Designing a small binder for a STAS domain

A protein surface that mixes aromatic rings with charged side chains poses a chemical problem: a binder must cover the greasy parts without stranding polar groups away from water. The target here, a STAS domain-containing protein from Marinospirillum, offered such a surface, and the starting binder was a helical miniprotein of 91 residues. All structures and binding effects described here were predicted by computer, not measured in a laboratory.

Target sequence: MSYTLESNCLKLEAICGVEEAEEIHEKLLEDPELHLDLSACEHLHAAVFQALLRQPRPIKRAATDSFIKRWLQPQLEKALAEANRD

Starting binder: SIENVIDQLADILEDKGVPADELKEDLRDIVAYFRFNGILPKKLFAAIIKGAVEINAEDFFEETGIEVIFSKKDLERIIELGEELYDEMVN

Modelled complex:
């Protein structure tokens, strides 16, 4: 499994492929209180990344993968900030 | 080519006095990642490229105390080049 649900937290694990993107999007829609845990995520398929951008959430645990932390996580944080501005 | 567009992005930083070797490596990493991890919309990809340029400028500021200022023209050019890089990556 490329994600687990823990105590109001969506934890992304190892490789989050295109197959999981729609399910992840639906989980976020079902529970507006879900936060993100990126600490175990090694790869985000573009479709999963877009699903996270469509439903921006606070990041409880930051990415440890350098690519995700440096290039993708800032876009997720920006999307949340923009969503909260309105 | 991919390298030609990367060189043009690097030139923007180099023209402002910032060594751009790290930016070039970062841009190669970003291109490689998305070639194997699915296609983004072009505008989202260009936003990531703009973010990479901005992060490199921030790192330079943290290291040197020299603030890098991007004009409106600079930012528009960075976005244009990010979109061109996308086109090279997918074609």
């Amino acid at each position: 499994m490329s994600y687990t649900l823990e105590s109001n937290c969506l934890k992304l694990e190892a490789i989050c492929g295109v197959e999981e993107a729609e399910e992840i999007h639906e989980k976020l829609l079902e529970d507006p209180e879900l936060h993100l845990d990126l600490s175990a995520c090694e790869h985000l398929h573009a479709a999963v990344f877009q699903a996270l951008l469509r439903q921006p959430r606070p990041i409880k645990r930051a990415a440890t993968d350098s690519f995700i932390k440096r290039w993708l996580q800032p876009q997720l944080e920006k999307a949340l900030a923009e969503a909260n501005r309105d | 080519s991919i390298e030609n567009v990367i060189d043009q992005l690097a030139d923007i930083l180099e023209d402002k006095g910032v060594p751009a070797d790290e930016l070039k490596e970062d841009l190669r990493d970003i291109v490689a990642y998305f070639r194997f991890n699915g296609i983004l919309p072009k505008k989202l990809f260009a936003a990531i490229i703009k973010g990479a340029v901005e992060i490199n400028a921030e790192d330079f500021f943290e290291e040197t105390g020299i603030e890098v200022i991007f004009s409106k023209k600079d930012l528009e050019r960075i976005i244009e080049l990010g979109e061109e890089l996308y086109d090279e990556m997918v074609n």

On the target, F49, L53, F67, W71 and L72 formed a hydrophobic patch, bordered by R70, Q75, K78 and a loop from H43 to H45. The binder met it with its second and third helices and the loop between them. Each candidate was compared with the baseline, the best design up to that point. All changes were made in the binder.

The first candidate, N37Y/I48V, ranked higher. In helix 2, N37 had offered only a backbone hydrogen bond to target A46. Tyrosine kept that bond, while also lying against target H43 and hydrogen bonding to it. In helix 3, the smaller V48 still touched target F49 and Q75. The new histidine contact is a plausible source of the gain, though neither change was tested alone. Both entered the baseline.

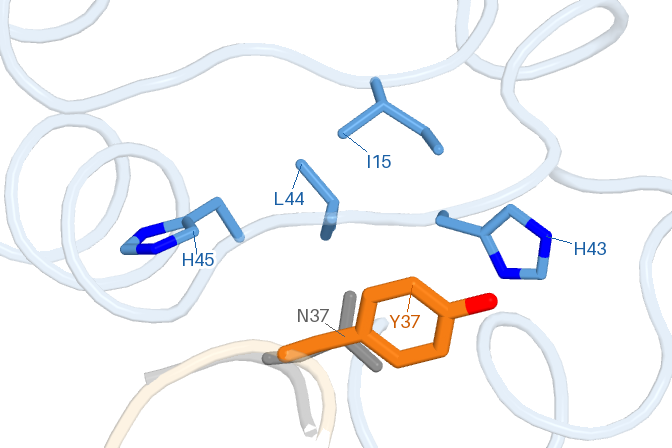
N37Y near target H43, L44 and H45, with the old side chain in gray, the new one in orange and target residues in blue. Only one of the repeated predictions is pictured each time, with dashes for its possible hydrogen bonds; the description keeps to bonds found in a majority of the models.

With Y37I/P41V, computed binding went down sharply. Isoleucine, which has no ring or hydroxyl, contacted target H45 but gave up the hydrogen bonds to H43 and A46. In the binder's loop, valine replaced proline's packing against target Q50 with a backbone hydrogen bond, and may have left the loop floppier.

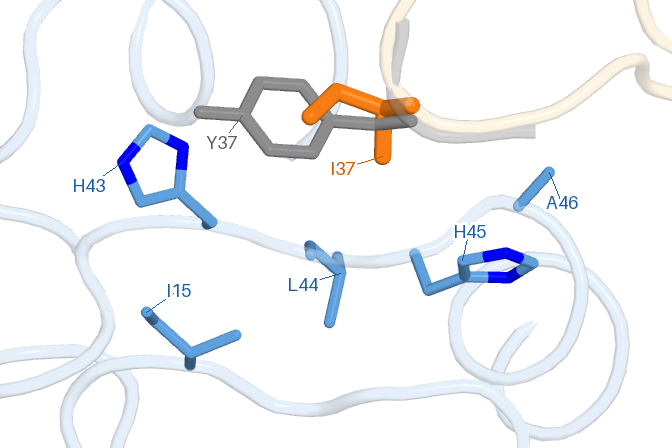
Y37I beside target H43, L44, H45 and A46.

G38L/D59Q ranked far lower. The loop glycine had grazed target H45 and A46, but leucine found no lasting contact, and neighboring Y37 lost its bonds to H43 and A46. This turn may need glycine's small size or backbone freedom. In helix 3, neutral glutamine reduced the salt bridge with target R70 to a hydrogen bond.

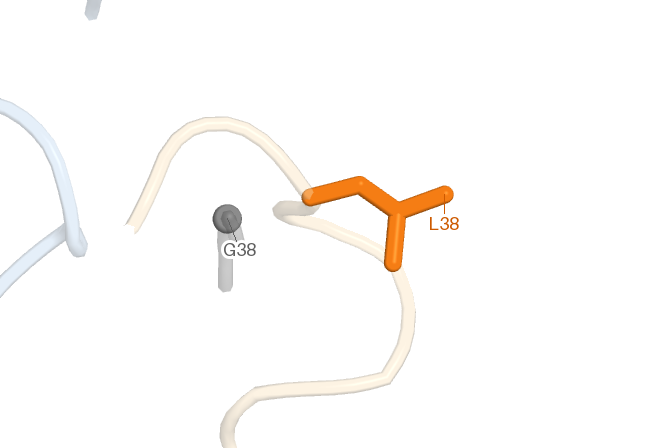
G38L, with the old binder laid onto the new pose and no target residue close enough to draw.

E22L/Y33F also brought computed binding down steeply. Position 22 in helix 2 had no steady target contact either way. Further along that helix, phenylalanine still rested on target F67 and L72, but lacked the hydroxyl that had bonded to the backbone of target L44. Losing that bond probably mattered, since an enclosed backbone group cannot easily find another partner.

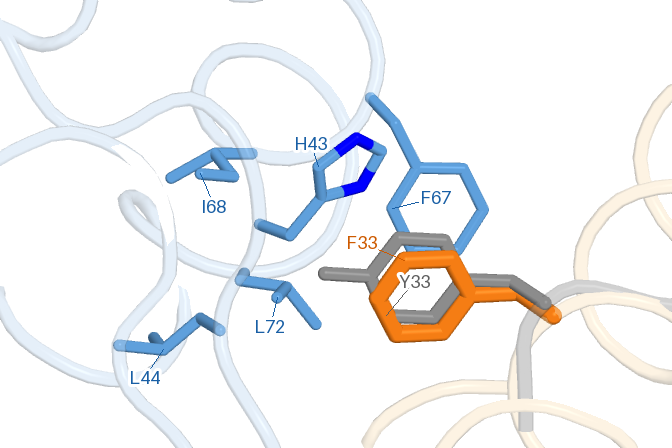
Y33F among target H43, L44, F67, I68 and L72.

D15E/N56H/D59E left the ranking about where it was. Position 15 in helix 1 stayed out of contact, and position 56 in helix 3 still only brushed target R70 and W71. Glutamate at 59 preserved the salt bridge to R70, suggesting that either acid can serve. The baseline stayed unchanged.

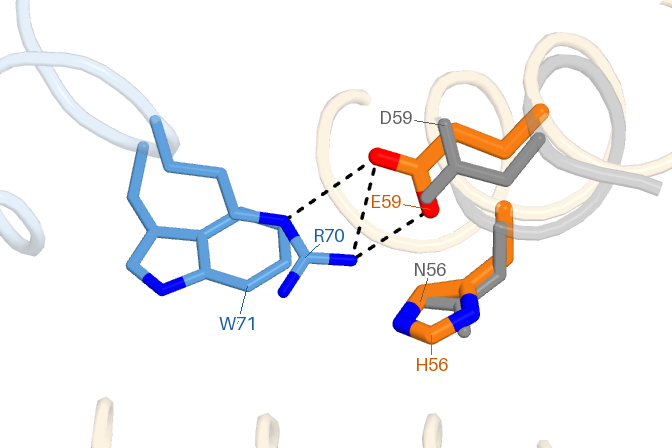
N56H and D59E near target R70 and W71.

Computed binding went far down with I30Y/Y33N. In helix 2, I30 had spanned target F67 and W71, whereas tyrosine touched only F67. The short asparagine at 33 kept none of the old ring's contacts. New contacts appeared elsewhere, but binder D26 lost target R70 and binder F34 lost target F49 and L72, suggesting that the helix had shifted.

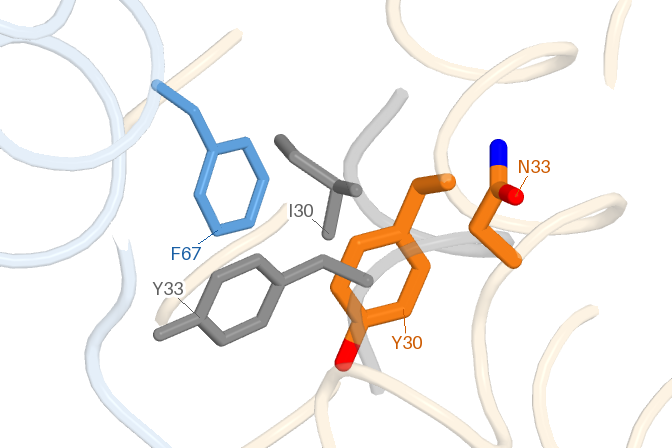
Y33N and I30Y near target F67, with the old binder laid onto the new pose.

Y33M/Y37L ranked much lower. Methionine retained target F67 but lost L72 and the bond to the L44 backbone. Leucine made a backbone bond to target H45 while losing H43 and A46. Greasy side chains were apparently poor substitutes for tyrosines that both packed and hydrogen bonded.

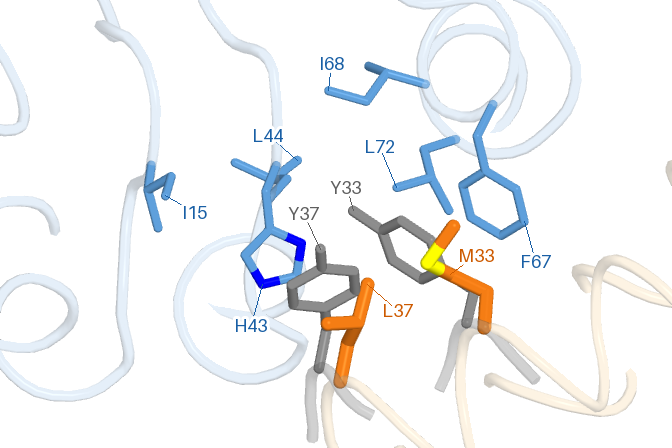
Y37L and Y33M near target H43, L44, F67, I68 and L72.

For L23F/L44T, computed binding went up. Position 23 in helix 2 had no steady target contact before or after. In helix 3, binder L44 had leaned on target L53, while the smaller, more polar threonine only skimmed F49 and L53. The contacts do not explain the gain. Both changes were carried forward.

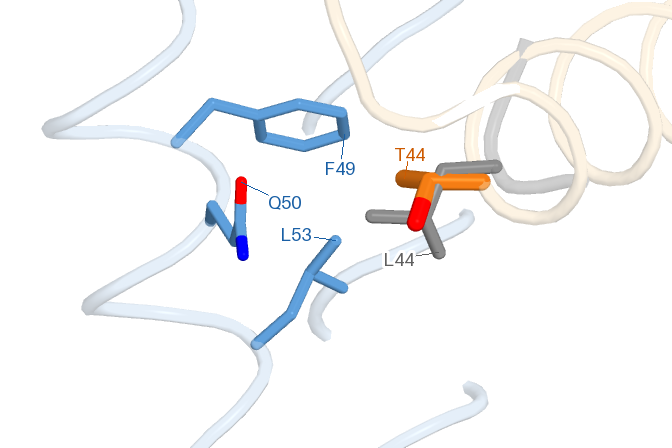
Binder change L44T opposite target F49, Q50 and L53.

F34H/G38E ranked well below the new baseline. From helix 2, F34 had nestled against target A46, F49 and L72, and the more polar histidine held none of them. Glutamate at 38 found no partner, and binder Y37 again lost its bonds to H43 and A46. Both the hydrophobic center and the adjoining turn seem to have suffered.

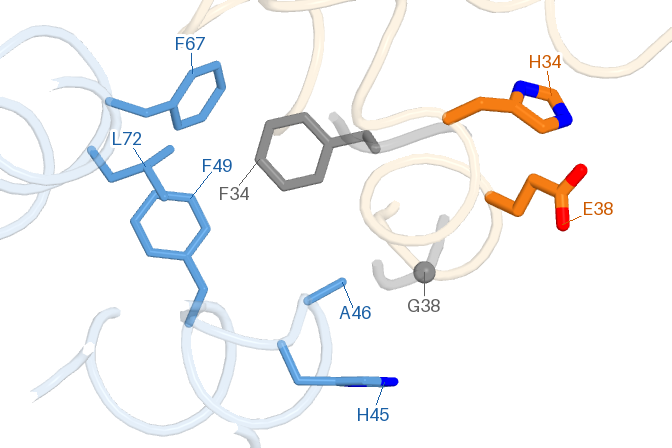
F34H and G38E near target H45, A46, F49, F67 and L72.

L40K/G51W/I55V sent computed binding sharply down. The loop leucine had covered target A46 and F49, but charged lysine only grazed A46. In helix 3, tryptophan at 51 gained packing on target W71 and P74 and a bond to the R70 backbone, while valine at 55 kept W71 but no longer reached R70 or P74. Binder A47 also lost its backbone bond to target Q75, perhaps because the large ring displaced the helix.

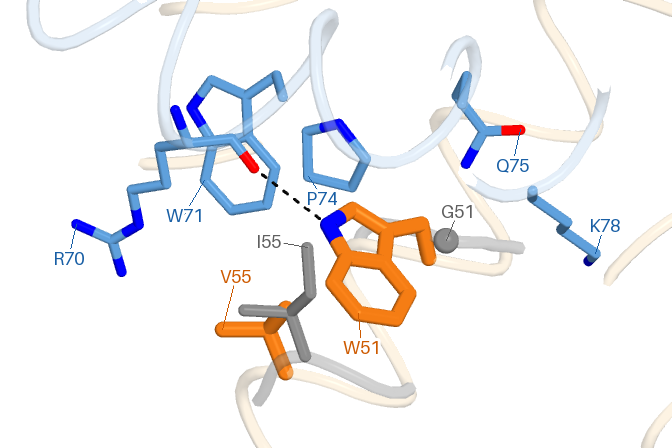
I55V and G51W near target R70, W71, P74, Q75 and K78.

D26N/I30M, both in helix 2, ranked far lower. Asparagine stayed against target W71 but had no charge to pair with R70, and a new salt bridge from binder E22 evidently did not compensate. Methionine still touched target F67 and W71, though its flexible chain may fit less firmly than branched isoleucine.

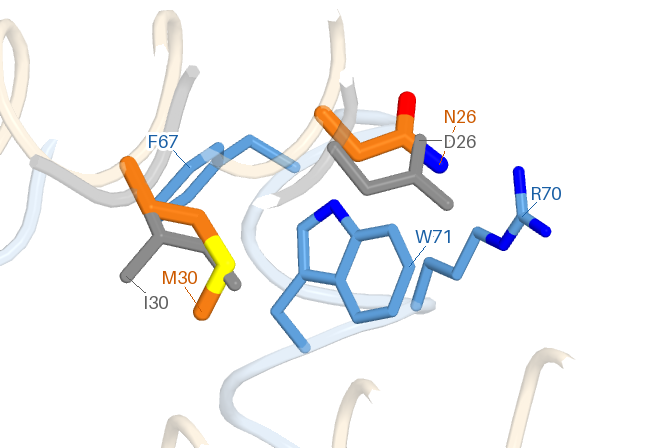
I30M and D26N beside target F67, R70 and W71.

Computed binding went down heavily with I30F/Y33L/G38V. These changes enlarged the residue facing target F67 and W71, removed the hydroxyl bonded to target L44 and replaced the loop glycine. No reliable bound arrangement emerged, so the loss cannot be traced to particular contacts.

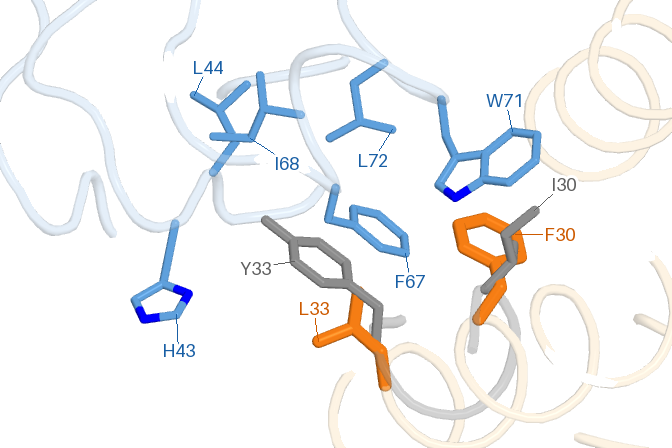
Y33L and I30F near target H43, L44, F67, W71 and L72, with the variant laid onto the earlier design's pose.

G51L/I55T/D59Y, all in helix 3, ranked lower. Leucine reached target W71 and P74, where glycine had only brushed Q75. Threonine, however, held W71 without isoleucine's reach to R70 and P74, and tyrosine gave up the R70 salt bridge. Binder F34 and V48 also slipped off target F49, so the added packing came with losses elsewhere.

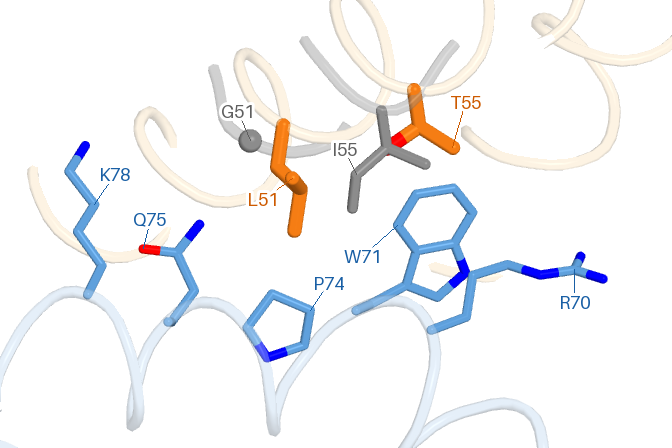
G51L and I55T near target R70, W71, P74, Q75 and K78.

F36R/E80K/Y86H ranked higher. Position 36 in helix 2 and positions 80 and 86 in helix 4 had no steady target contact before or after, so direct contacts offer no explanation. The changes made the binder less negative and less hydrophobic, which might have helped indirectly. All three joined the baseline.

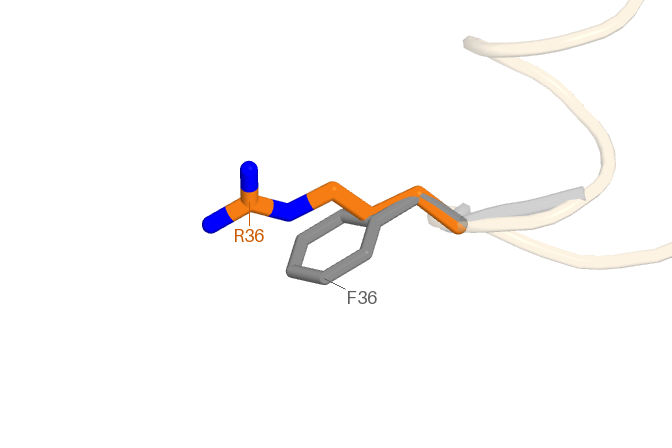
F36R, with no target residue close enough to draw.

With F34Y/P41M, computed binding went down. Tyrosine kept target A46 and L72 but lost F49, perhaps because its hydroxyl suited that greasy spot poorly. Methionine in the loop maintained packing on target Q50 and added a backbone bond to it, without rescuing the candidate.

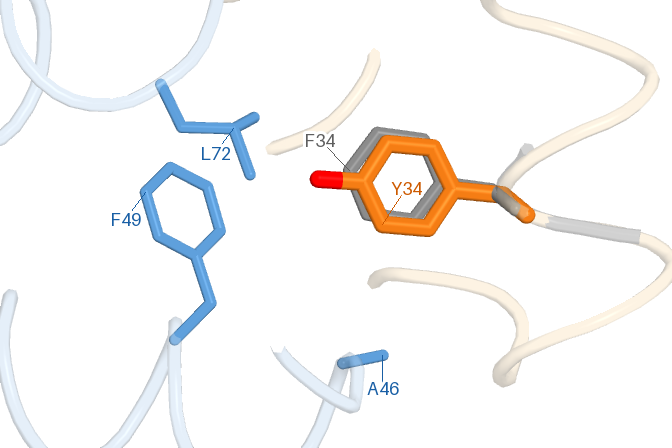
F34Y against target A46, F49 and L72.

F34V/G51Y ranked much lower. Valine appeared too short to reach the target from position 34. Tyrosine at 51 lay against target W71 and P74, but binder A47, V48 and E54 lost their respective holds on target Q75, F49 and K78. Bulk at 51 again coincided with losses nearby in helix 3.

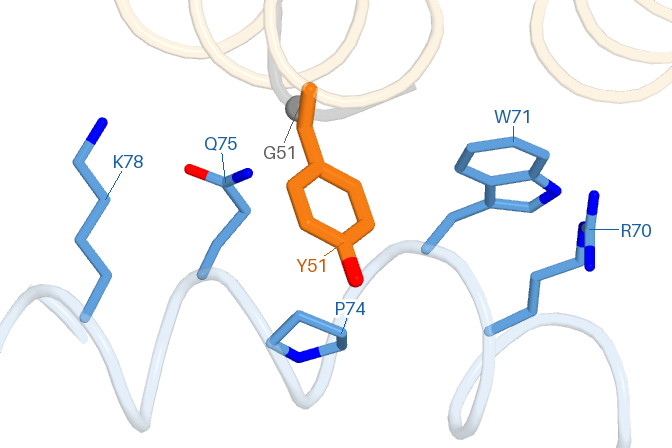
G51Y near target R70, W71, P74, Q75 and K78.

V48N/I55L took computed binding far down. Polar asparagine only skimmed target F49 and Q75, where valine had sat snugly. Leucine at 55 retained target W71 and P74 but lost R70. The salt bridge from binder D26 to target R70 and the bond from binder A47 to target Q75 also disappeared, suggesting a wider loosening.

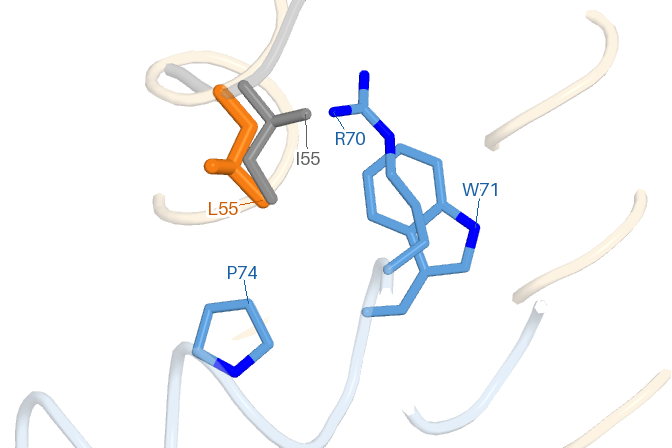
I55L beside target R70, W71 and P74.

The best design overall carried L23F/F36R/N37Y/L44T/I48V/E80K/Y86H. It ranked far higher than the starting binder, and its interface was predicted with confidence.

Final binder: SIENVIDQLADILEDKGVPADEFKEDLRDIVAYFRRYGILPKKTFAAVIKGAVEINAEDFFEETGIEVIFSKKDLERIIKLGEELHDEMVN

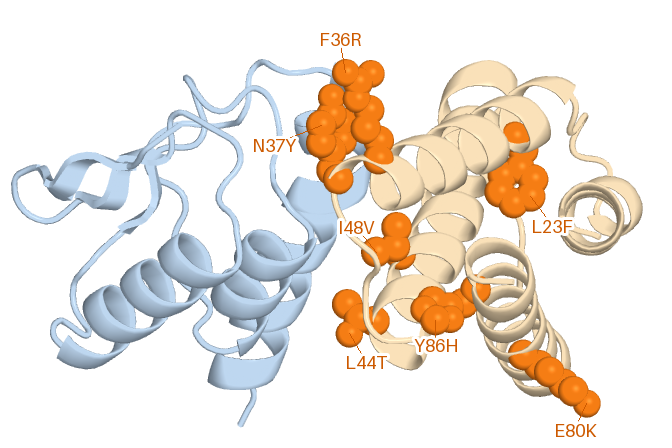
The final complex, with the target in pale blue, the binder in pale orange and side chains that differ from the start as orange spheres.

For this target, the predictions favor a closely fitted hydrophobic center: binder I30 on target F67 and W71, F34 and L40 on A46 and F49, valine or isoleucine at 48 against F49, and A52 and I55 on W71. Beside the target's loop they favor tyrosines that both pack and hydrogen bond, with Y33 reaching the L44 backbone and Y37 engaging H43. At the rim they favor acids, with D26 and either aspartate or glutamate at 59 pairing with target R70, and E54 facing target K78.

The predictions argue against replacing the glycines at binder positions 38 and 51 with larger residues, putting polar groups at 34, 40 or 48, removing either tyrosine's hydroxyl, or neutralizing the acids around target R70. Because every candidate combined changes, these preferences are inferences about individual positions, best supported where different substitutions pointed the same way.